Fitting a helical minibinder to MraZ

A surface that mixes hydrophobic side chains with acidic ones poses a chemical problem: a partner must displace water from the former without stranding the charges of the latter. The transcriptional regulator MraZ from Methylocella silvestris presents such a site to a three-helix minibinder of 76 residues. All structures and binding effects here come from computation rather than measurement.

Target sequence: MDGYVSHYTNKLDAKGRVSIPAPFRAVLVRDGFDGLYVHPSIDQEALDCGGHALLREIDGLLSGLSPYSEERDLFSTALIGTSEILKVDSEGRTILTETLKSYAGITGEVTFVGHGHKFQIWEPGRFRAHLEEARNRVRDLRRQLSARHAAPDAPPLRSHGARE

Starting binder: MSEEEYAKLLLKLARIVLFYFVMNVKTKEEFKRKLKKLERVVLRAANMSKEDRKELERMMRKAMKAWEERQKALSQ

This is the structural model for those sequences.
Amino acid sequence: MDGYVSHYTNKLDAKGRVSIPAPFRAVLVRDGFDGLYVHPSIDQEALDCGGHALLREIDGLLSGLSPYSEERDLFSTALIGTSEILKVDSEGRTILTETLKSYAGITGEVTFVGHGHKFQIWEPGRFRAHLEEARNRVRDLRRQLSARHAAPDAPPLRSHGARE
Amino acid sequence: MSEEEYAKLLLKLARIVLFYFVMNVKTKEEFKRKLKKLERVVLRAANMSKEDRKELERMMRKAMKAWEERQKALSQ
Repeated sequence: MDGYVSHYTNKLDAKGRVSIPAPFRAVLVRDGFDGLYVHPSIDQEALDCGGHALLREIDGLLSGLSPYSEERDLFSTALIGTSEILKVDSEGRTILTETLKSYAGITGEVTFVGHGHKFQIWEPGRFRAHLEEARNRVRDLRRQLSARHAAPDAPPLRSHGARE
Repeated sequence: MSEEEYAKLLLKLARIVLFYFVMNVKTKEEFKRKLKKLERVVLRAANMSKEDRKELERMMRKAMKAWEERQKALSQ
């Protein structure tokens, strides 16, 4: 298992620390990055976290913008300016900055979510809403595909006669 | 990458820029100037659909409101 998978919910302690799940810490150790790289997710109001693999993804993203362009300068400045390399203590705990907590809406609990080469940190209510939204979109797509399958140019499997 | 895909990417990145402005810009005049710059840069870099332009406008309005609320919180 070479990636971040599954999800885990932990509380912030009295000092604002949160424990990184042991399976995720093991992946980070194998990655070899010293500390934890964290930036605001571009897709969701959550945090992207990881090591060298995540940094390579971000470099690739920014490299897709025109060299020396205003947009590359602007977006690189903002992304770097909201990113952190967080310390991870000997017990696997880290402290999220106020900026990062504000972006993700984190106040008390966090959900760690595996995402393959990276993991995310979410506010738990936002994550539950995100999952429900995703399930609803999948359900709607299945309904649309079922309707198309029954459409005039797709005869029923039980019948050999065309209905269309 | 298609023009539509590039426009969507720039909108996603604009979210991060807007958040950076909310957290770092100290005056309303500078915030408005930064918003206009972001809009100009994004619209020049991509041929955005009417829907994408409306979304950028919504994001900028939301960011101004968030900035104003943050300034009030800092003064308390």

The binder's first helix lies across target residues including Ile42, Phe75 and Tyr103, while its second meets the target's Glu70 and Glu71. Each trial mutates the parent sequence, meaning the best design so far, and is compared with it.

The predicted consequence of the first trial, Val41→Ser, is weaker binding. On the binder's second helix, valine rests against target Glu70, Glu71 and Leu74, whereas serine reaches only Glu71. The smaller, polar side chain probably covers this patch poorly, and valine stays.

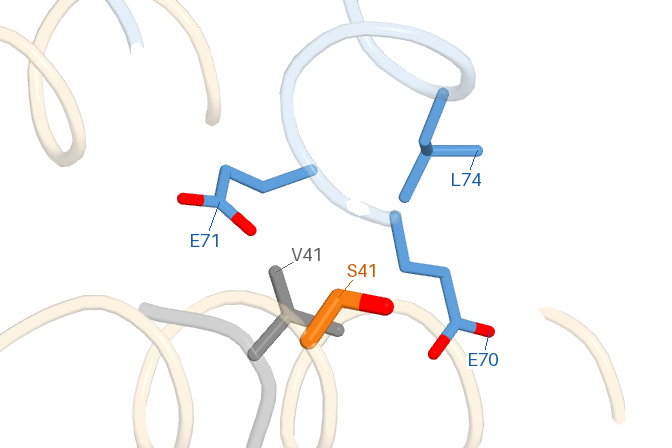
Val41→Ser, with the old side chain in gray, the new in orange, and target Glu70, Glu71 and Leu74 in blue. Here and below, any dashes link polar atoms that lie close in one sampled model; a bond that most other predictions lack is treated as absent in the text.

The Lys12→Gly/Ile16→Gly variant loses much of the parent sequence's modelled binding strength. Binder Lys12 forms a salt bridge with target Asp43, and binder Ile16 nestles among target Pro40, Ile42, Ala78, Leu79 and Tyr103. The glycines give up these interactions and may also loosen the first helix, although their shares of the damage cannot be separated.

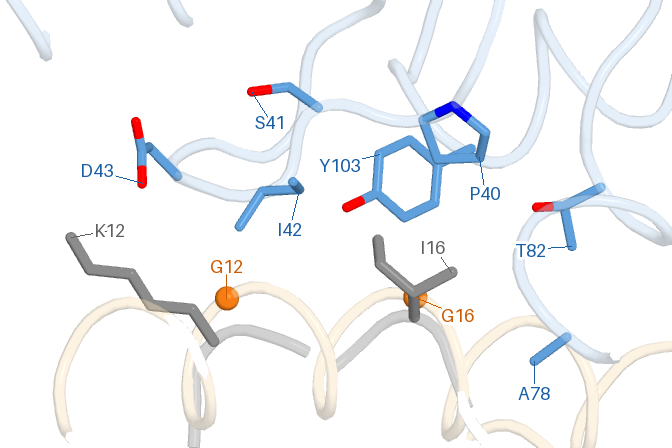
Lys12→Gly/Ile16→Gly near target Pro40, Ile42, Asp43, Ala78 and Tyr103.

Upon Ala14→Ser, the complex is predicted to form more readily. Either side chain only grazes target Phe75 from the first helix, although binder Lys12 now also leans against target Asp43. The contacts do not clearly explain the gain. Ser14 joins the parent sequence.

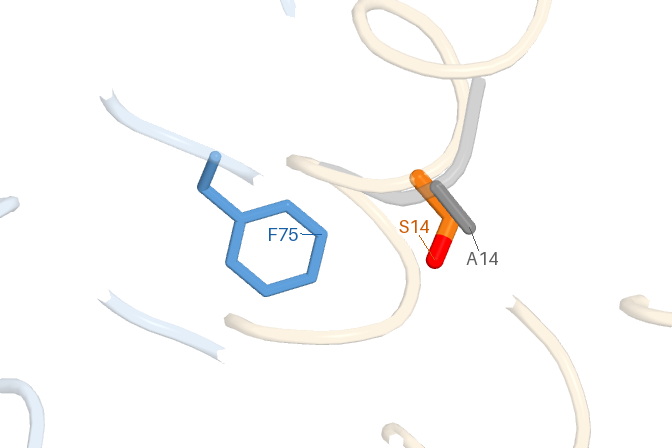
Ala14→Ser beside target Phe75.

Lys37→Glu/Val41→Ile/Arg44→Lys, all on the second helix, results in stronger computed binding. Isoleucine still meets target Glu70 and Glu71 but not Leu74, and binder position 44 loses its salt bridge to Glu70. Binder Glu37 makes no lasting contact. Elsewhere, binder Tyr6 gains a hydrogen bond to the backbone of target Ser66, and binder Leu9 reaches target Leu65, so the binder may sit better overall. All three mutations are carried forward, with the credit undivided.

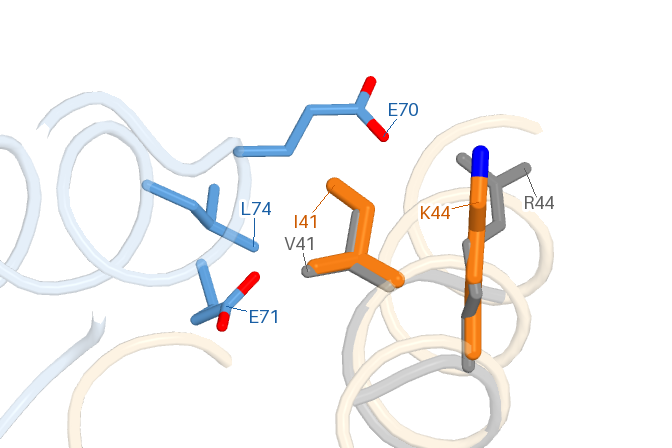
Val41→Ile/Arg44→Lys with target Glu70, Glu71 and Leu74.

With Ala7→Ser/Ser14→Ala/Arg15→Lys, the modelled interaction loses strength against the parent sequence. Binder position 7 stays clear of the target, the restored alanine touches target Phe75, and lysine keeps arginine's hydrogen bond to the target's Ile42 backbone but leaves Tyr103. Binder Lys12 also loses its salt bridge. Undoing the helpful Ser14 plausibly contributes, and the set is dropped.

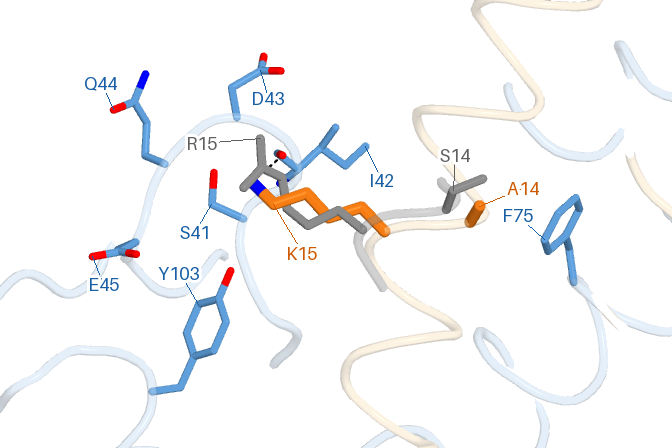
Ser14→Ala/Arg15→Lys with target Ile42, Asp43, Phe75 and Tyr103.

After Leu13→Trp/Ile41→Arg, the complex is expected to form far less readily. Leucine sits against target Leu65 and Phe75, and tryptophan reaches these along with Ile42, Leu61, Leu62 and Leu79. Arginine hydrogen-bonds to the backbone of target Glu70 but leaves Glu71. Touching more need not mean fitting better: binder Leu10, Lys12 and Ile16 each lose some packing, suggesting that the added bulk displaces the first helix.

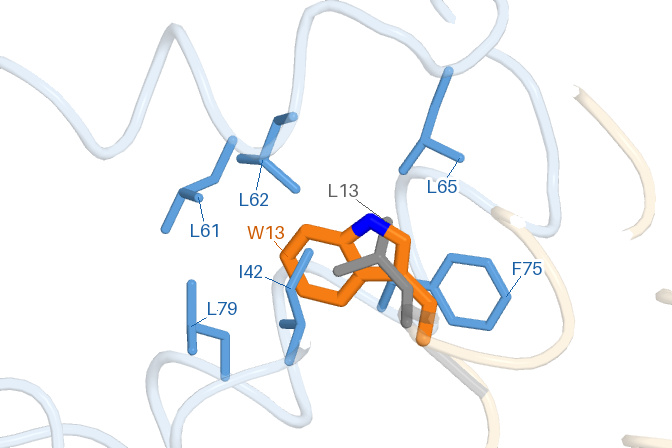
Leu13→Trp among target Ile42, Leu61, Leu62, Leu65, Phe75 and Leu79.

The computed effect of Val17→Phe is weaker binding. Both side chains extend from the first helix to target Leu74, Phe75 and Ala78. The ring finds no new partner and is probably too large for this space, so the parent sequence stands.

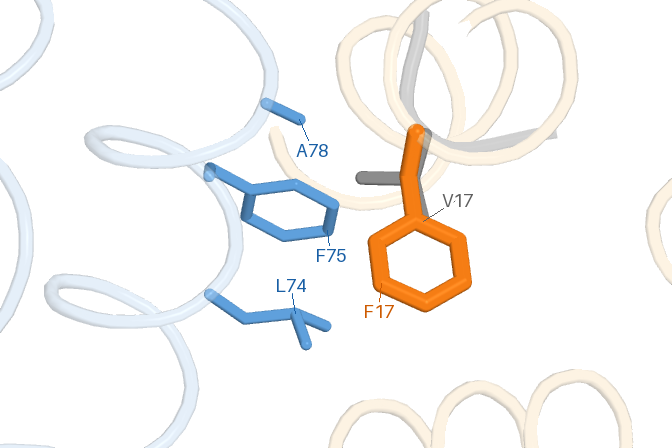
Val17→Phe against target Leu74, Phe75 and Ala78.

The interaction made by Leu9→Thr/Ile16→Lys falls far below the parent sequence in predicted strength. Threonine only skims target Leu61 and Leu65, which leucine covers. Lysine hydrogen-bonds to target His39 and the backbone of Pro40 and Ser41, but abandons Ala78 and Tyr103. Those bonds probably cannot repay the cost of taking a charge out of water, though the thinner packing at binder position 9 may matter too.

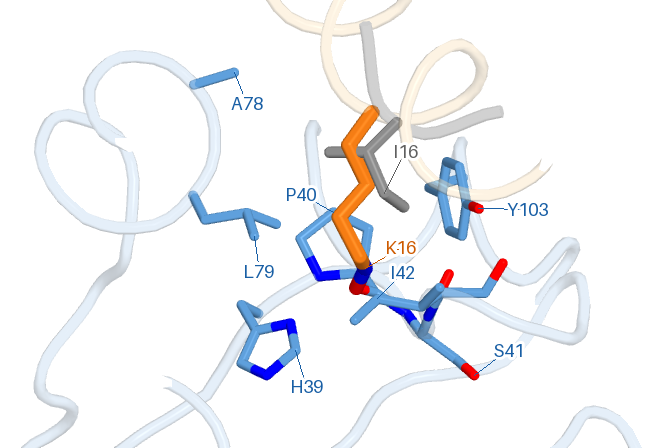
Ile16→Lys among target His39, Pro40, Ser41, Ile42 and Leu79.

Upon Glu57→Lys/Met59→Arg, the modelled complex forms slightly more readily. Neither third-helix position holds a contact with the target before or after, so there is no direct explanation. Added positive charge may suit the acidic site from a distance. Both mutations enter the parent sequence.

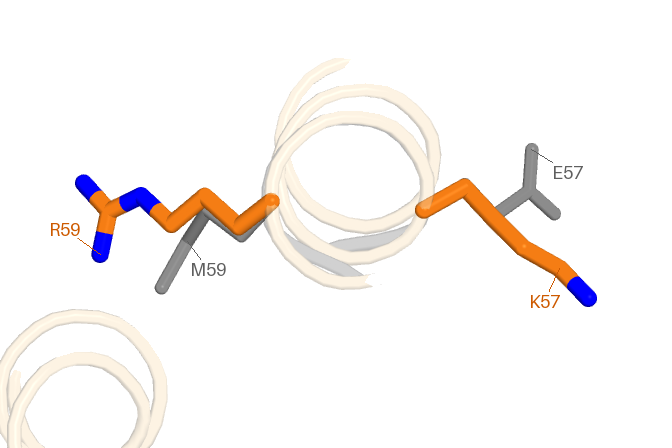
Glu57→Lys/Met59→Arg, with no target residue near enough to draw.

Phe19→Leu/Ala45→Asn leads to weaker predicted binding. The binder's phenylalanine spans target Thr82, Thr99 and Tyr103, and leucine exchanges Thr99 for Pro40. On the second helix, asparagine loses alanine's contact with target Glu71. Binder Arg15 gains a salt bridge to target Glu45, but this apparently does not compensate. Either mutation could be responsible, and neither is kept.

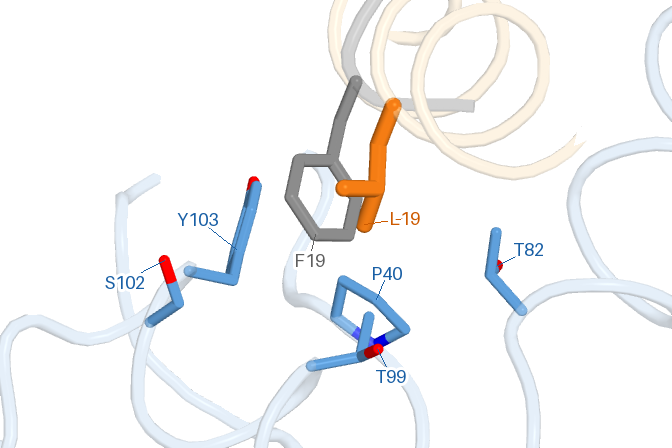
Phe19→Leu with target Pro40, Thr82, Thr99 and Tyr103.

The Phe19→Arg/Phe21→Met/Ile41→Ser variant loses a great deal of computed strength against the parent sequence. Arginine forms a salt bridge with target Glu45 but leaves Thr82 and Thr99, methionine lets go of target Leu74, and serine replaces packing with a hydrogen bond to target Glu70. Polar bonds, which must compete with water, seem a poor trade for this much hydrophobic contact.

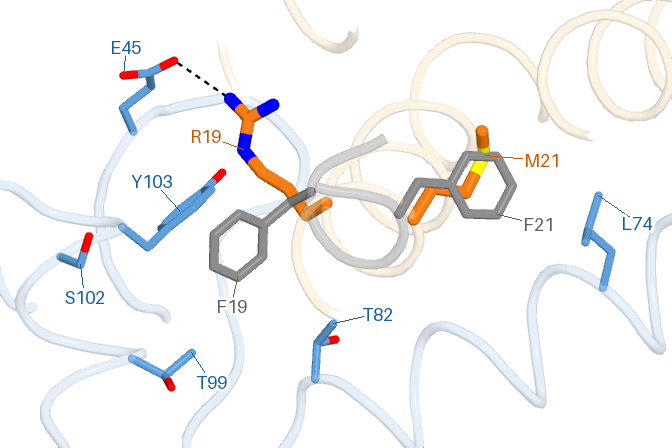
Phe19→Arg/Phe21→Met with target Glu45, Leu74, Thr82, Thr99 and Tyr103.

With Val17→Ala/Lys54→Glu, the complex is predicted to form more readily. Alanine retains target Phe75 while releasing Leu74 and Ala78, and binder position 54, on the third helix, remains out of contact. Binder Tyr20, Ile41 and Val42 now reach target Thr77, Leu74 and Phe75, respectively. A smaller residue at 17 may let both helices settle closer, which fits the earlier phenylalanine result, although its effect is not isolated. Both mutations are carried forward.

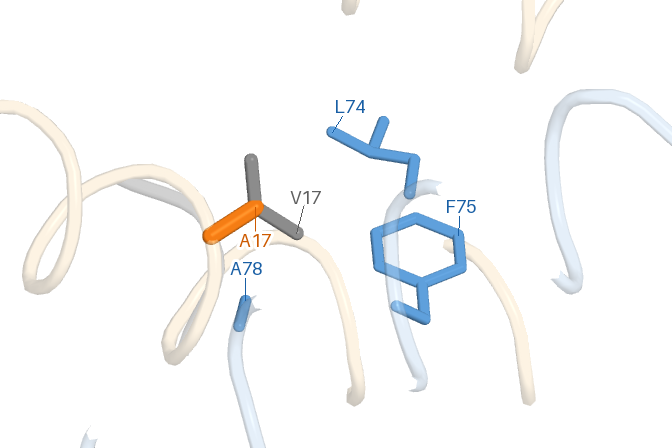
Val17→Ala against target Leu74, Phe75 and Ala78.

The expected consequence of Arg15→Lys alone is roughly preserved binding. Lysine keeps the hydrogen bond to the target's Ile42 backbone, adds one to the Asp43 backbone, and rests on Ile42 instead of Tyr103. Either positive side chain seems able to serve this loop. With no clear gain, arginine stays.

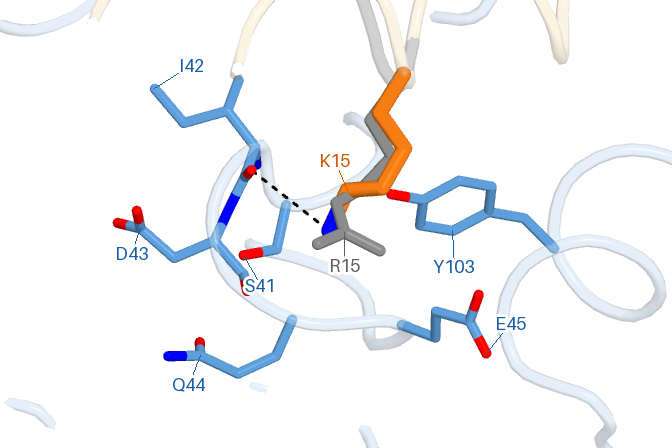
Arg15→Lys beside target Ile42, Asp43 and Tyr103.

The Tyr6→Leu variant keeps about the modelled strength of the parent sequence. Early in the first helix, tyrosine lies against target Leu65 and hydrogen-bonds to Ser66 and Glu71, whereas leucine merely brushes Leu65. The contacts would suggest a loss, so perhaps these bonds are worth little more than bonds to water. Tyrosine is retained.

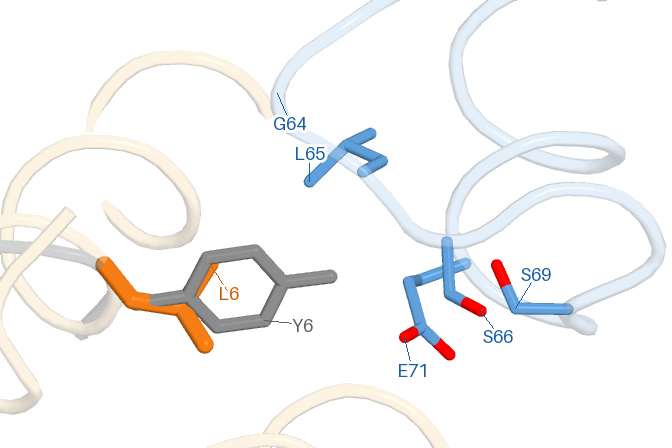
Tyr6→Leu near target Leu65, Ser66 and Glu71.

Upon Arg15→Lys/Met23→Arg/Lys32→Ser, the computed complex forms less readily. The new lysine bonds to the target backbone at Asp43 instead of Ile42 and leaves Tyr103. The new arginine keeps methionine's contact with target Thr99 and adds a hydrogen bond, while binder position 32 stays off the interface. Binder Leu9, Ile16 and Ile41 all lose some packing. Since Arg15→Lys alone is about neutral, the other mutations or the combination probably carry the cost.

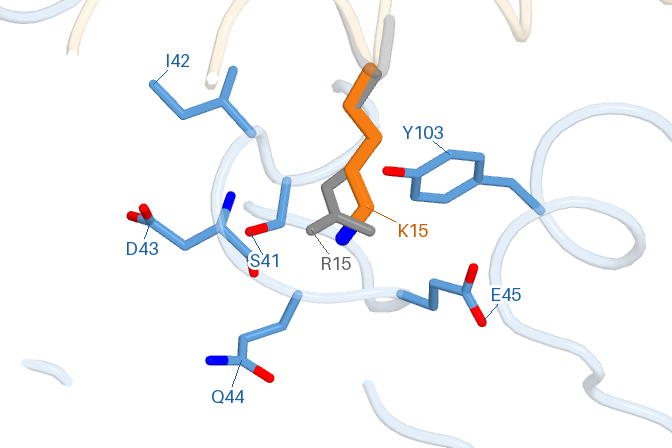
Arg15→Lys with the target's loop from Ser41 to Glu45, and its Tyr103.

Ala46→Ser/Arg59→Met leaves predicted binding about the same. Neither the loop position 46 nor the third-helix position 59 of the binder engages the target steadily. This hints that binder Arg59 is not essential to the earlier slight gain, but the parent sequence is unchanged.

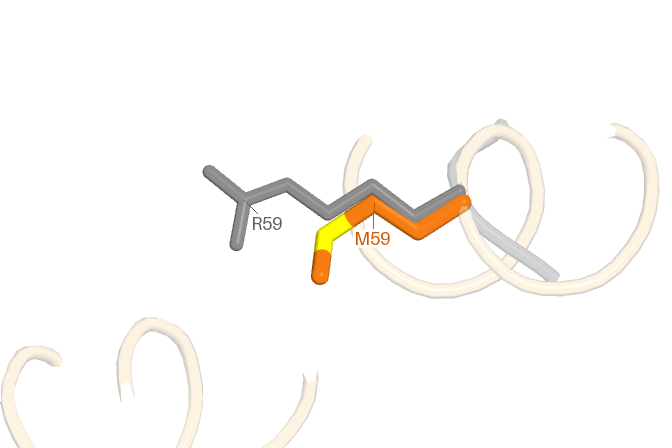
Arg59→Met, with no target residue close enough to show.

The interaction made by Ser14→Met/Arg15→Gln/Tyr20→Ser is predicted to lose much of its strength. Methionine settles against target Phe75, and glutamine hydrogen-bonds to target Tyr103 instead of the Ile42 backbone. The binder's tyrosine covers target Thr77, Ala78, Gly81 and Thr82, of which serine reaches only Ala78. Losing that broad ring is a plausible cause, though it is not tested alone.

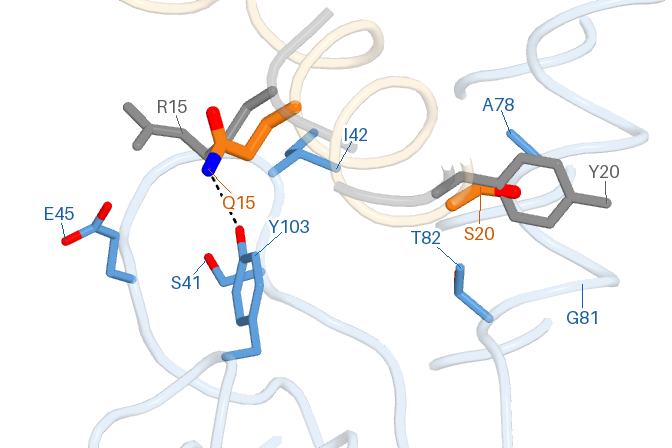
Arg15→Gln/Tyr20→Ser with target Ile42, Ala78, Gly81, Thr82 and Tyr103.

The best design overall carries Ala14→Ser/Val17→Ala/Lys37→Glu/Val41→Ile/Arg44→Lys/Lys54→Glu/Glu57→Lys/Met59→Arg. It is predicted to bind far better than the starting binder, with a confidently modelled interface.

Final binder: MSEEEYAKLLLKLSRIALFYFVMNVKTKEEFKRKLKELERIVLKAANMSKEDREELKRRMRKAMKAWEERQKALSQ

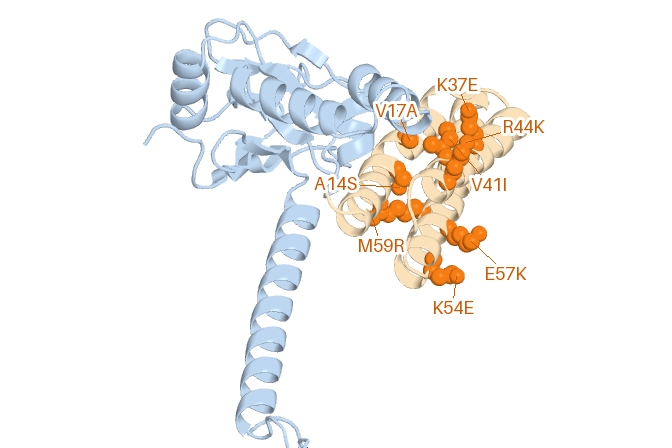
The whole final complex, with the target in pale blue, the binder in pale orange, and side chains that differ from the start as orange spheres.

Against this target, the predictions favor a first helix with a closely fitted hydrophobic face. Binder Leu9, Leu10 and Leu13 cover the region around target Leu61, Leu65 and Phe75. Binder Ile16 fills the space between target Ile42, Leu79 and Tyr103, and aromatic rings at binder positions 19 and 20 flank target Thr82. Much of this evidence comes from combined mutations, so it supports the face as a whole more firmly than any one member. Small residues are preferred near target Phe75, with serine at binder position 14 and alanine at 17, while binder position 41 suits a branched hydrophobic side chain.

Around that face, the favored design pairs binder Lys12, Arg40 and Lys62 with target Asp43, Glu70 and Glu45. Binder position 15 accepts arginine or lysine, and position 6 tyrosine or leucine. The predictions argue against large aromatics at 17 and probably 13, glycine or a charge at 16, and trading hydrophobic packing for polar bonds at 19 or 41.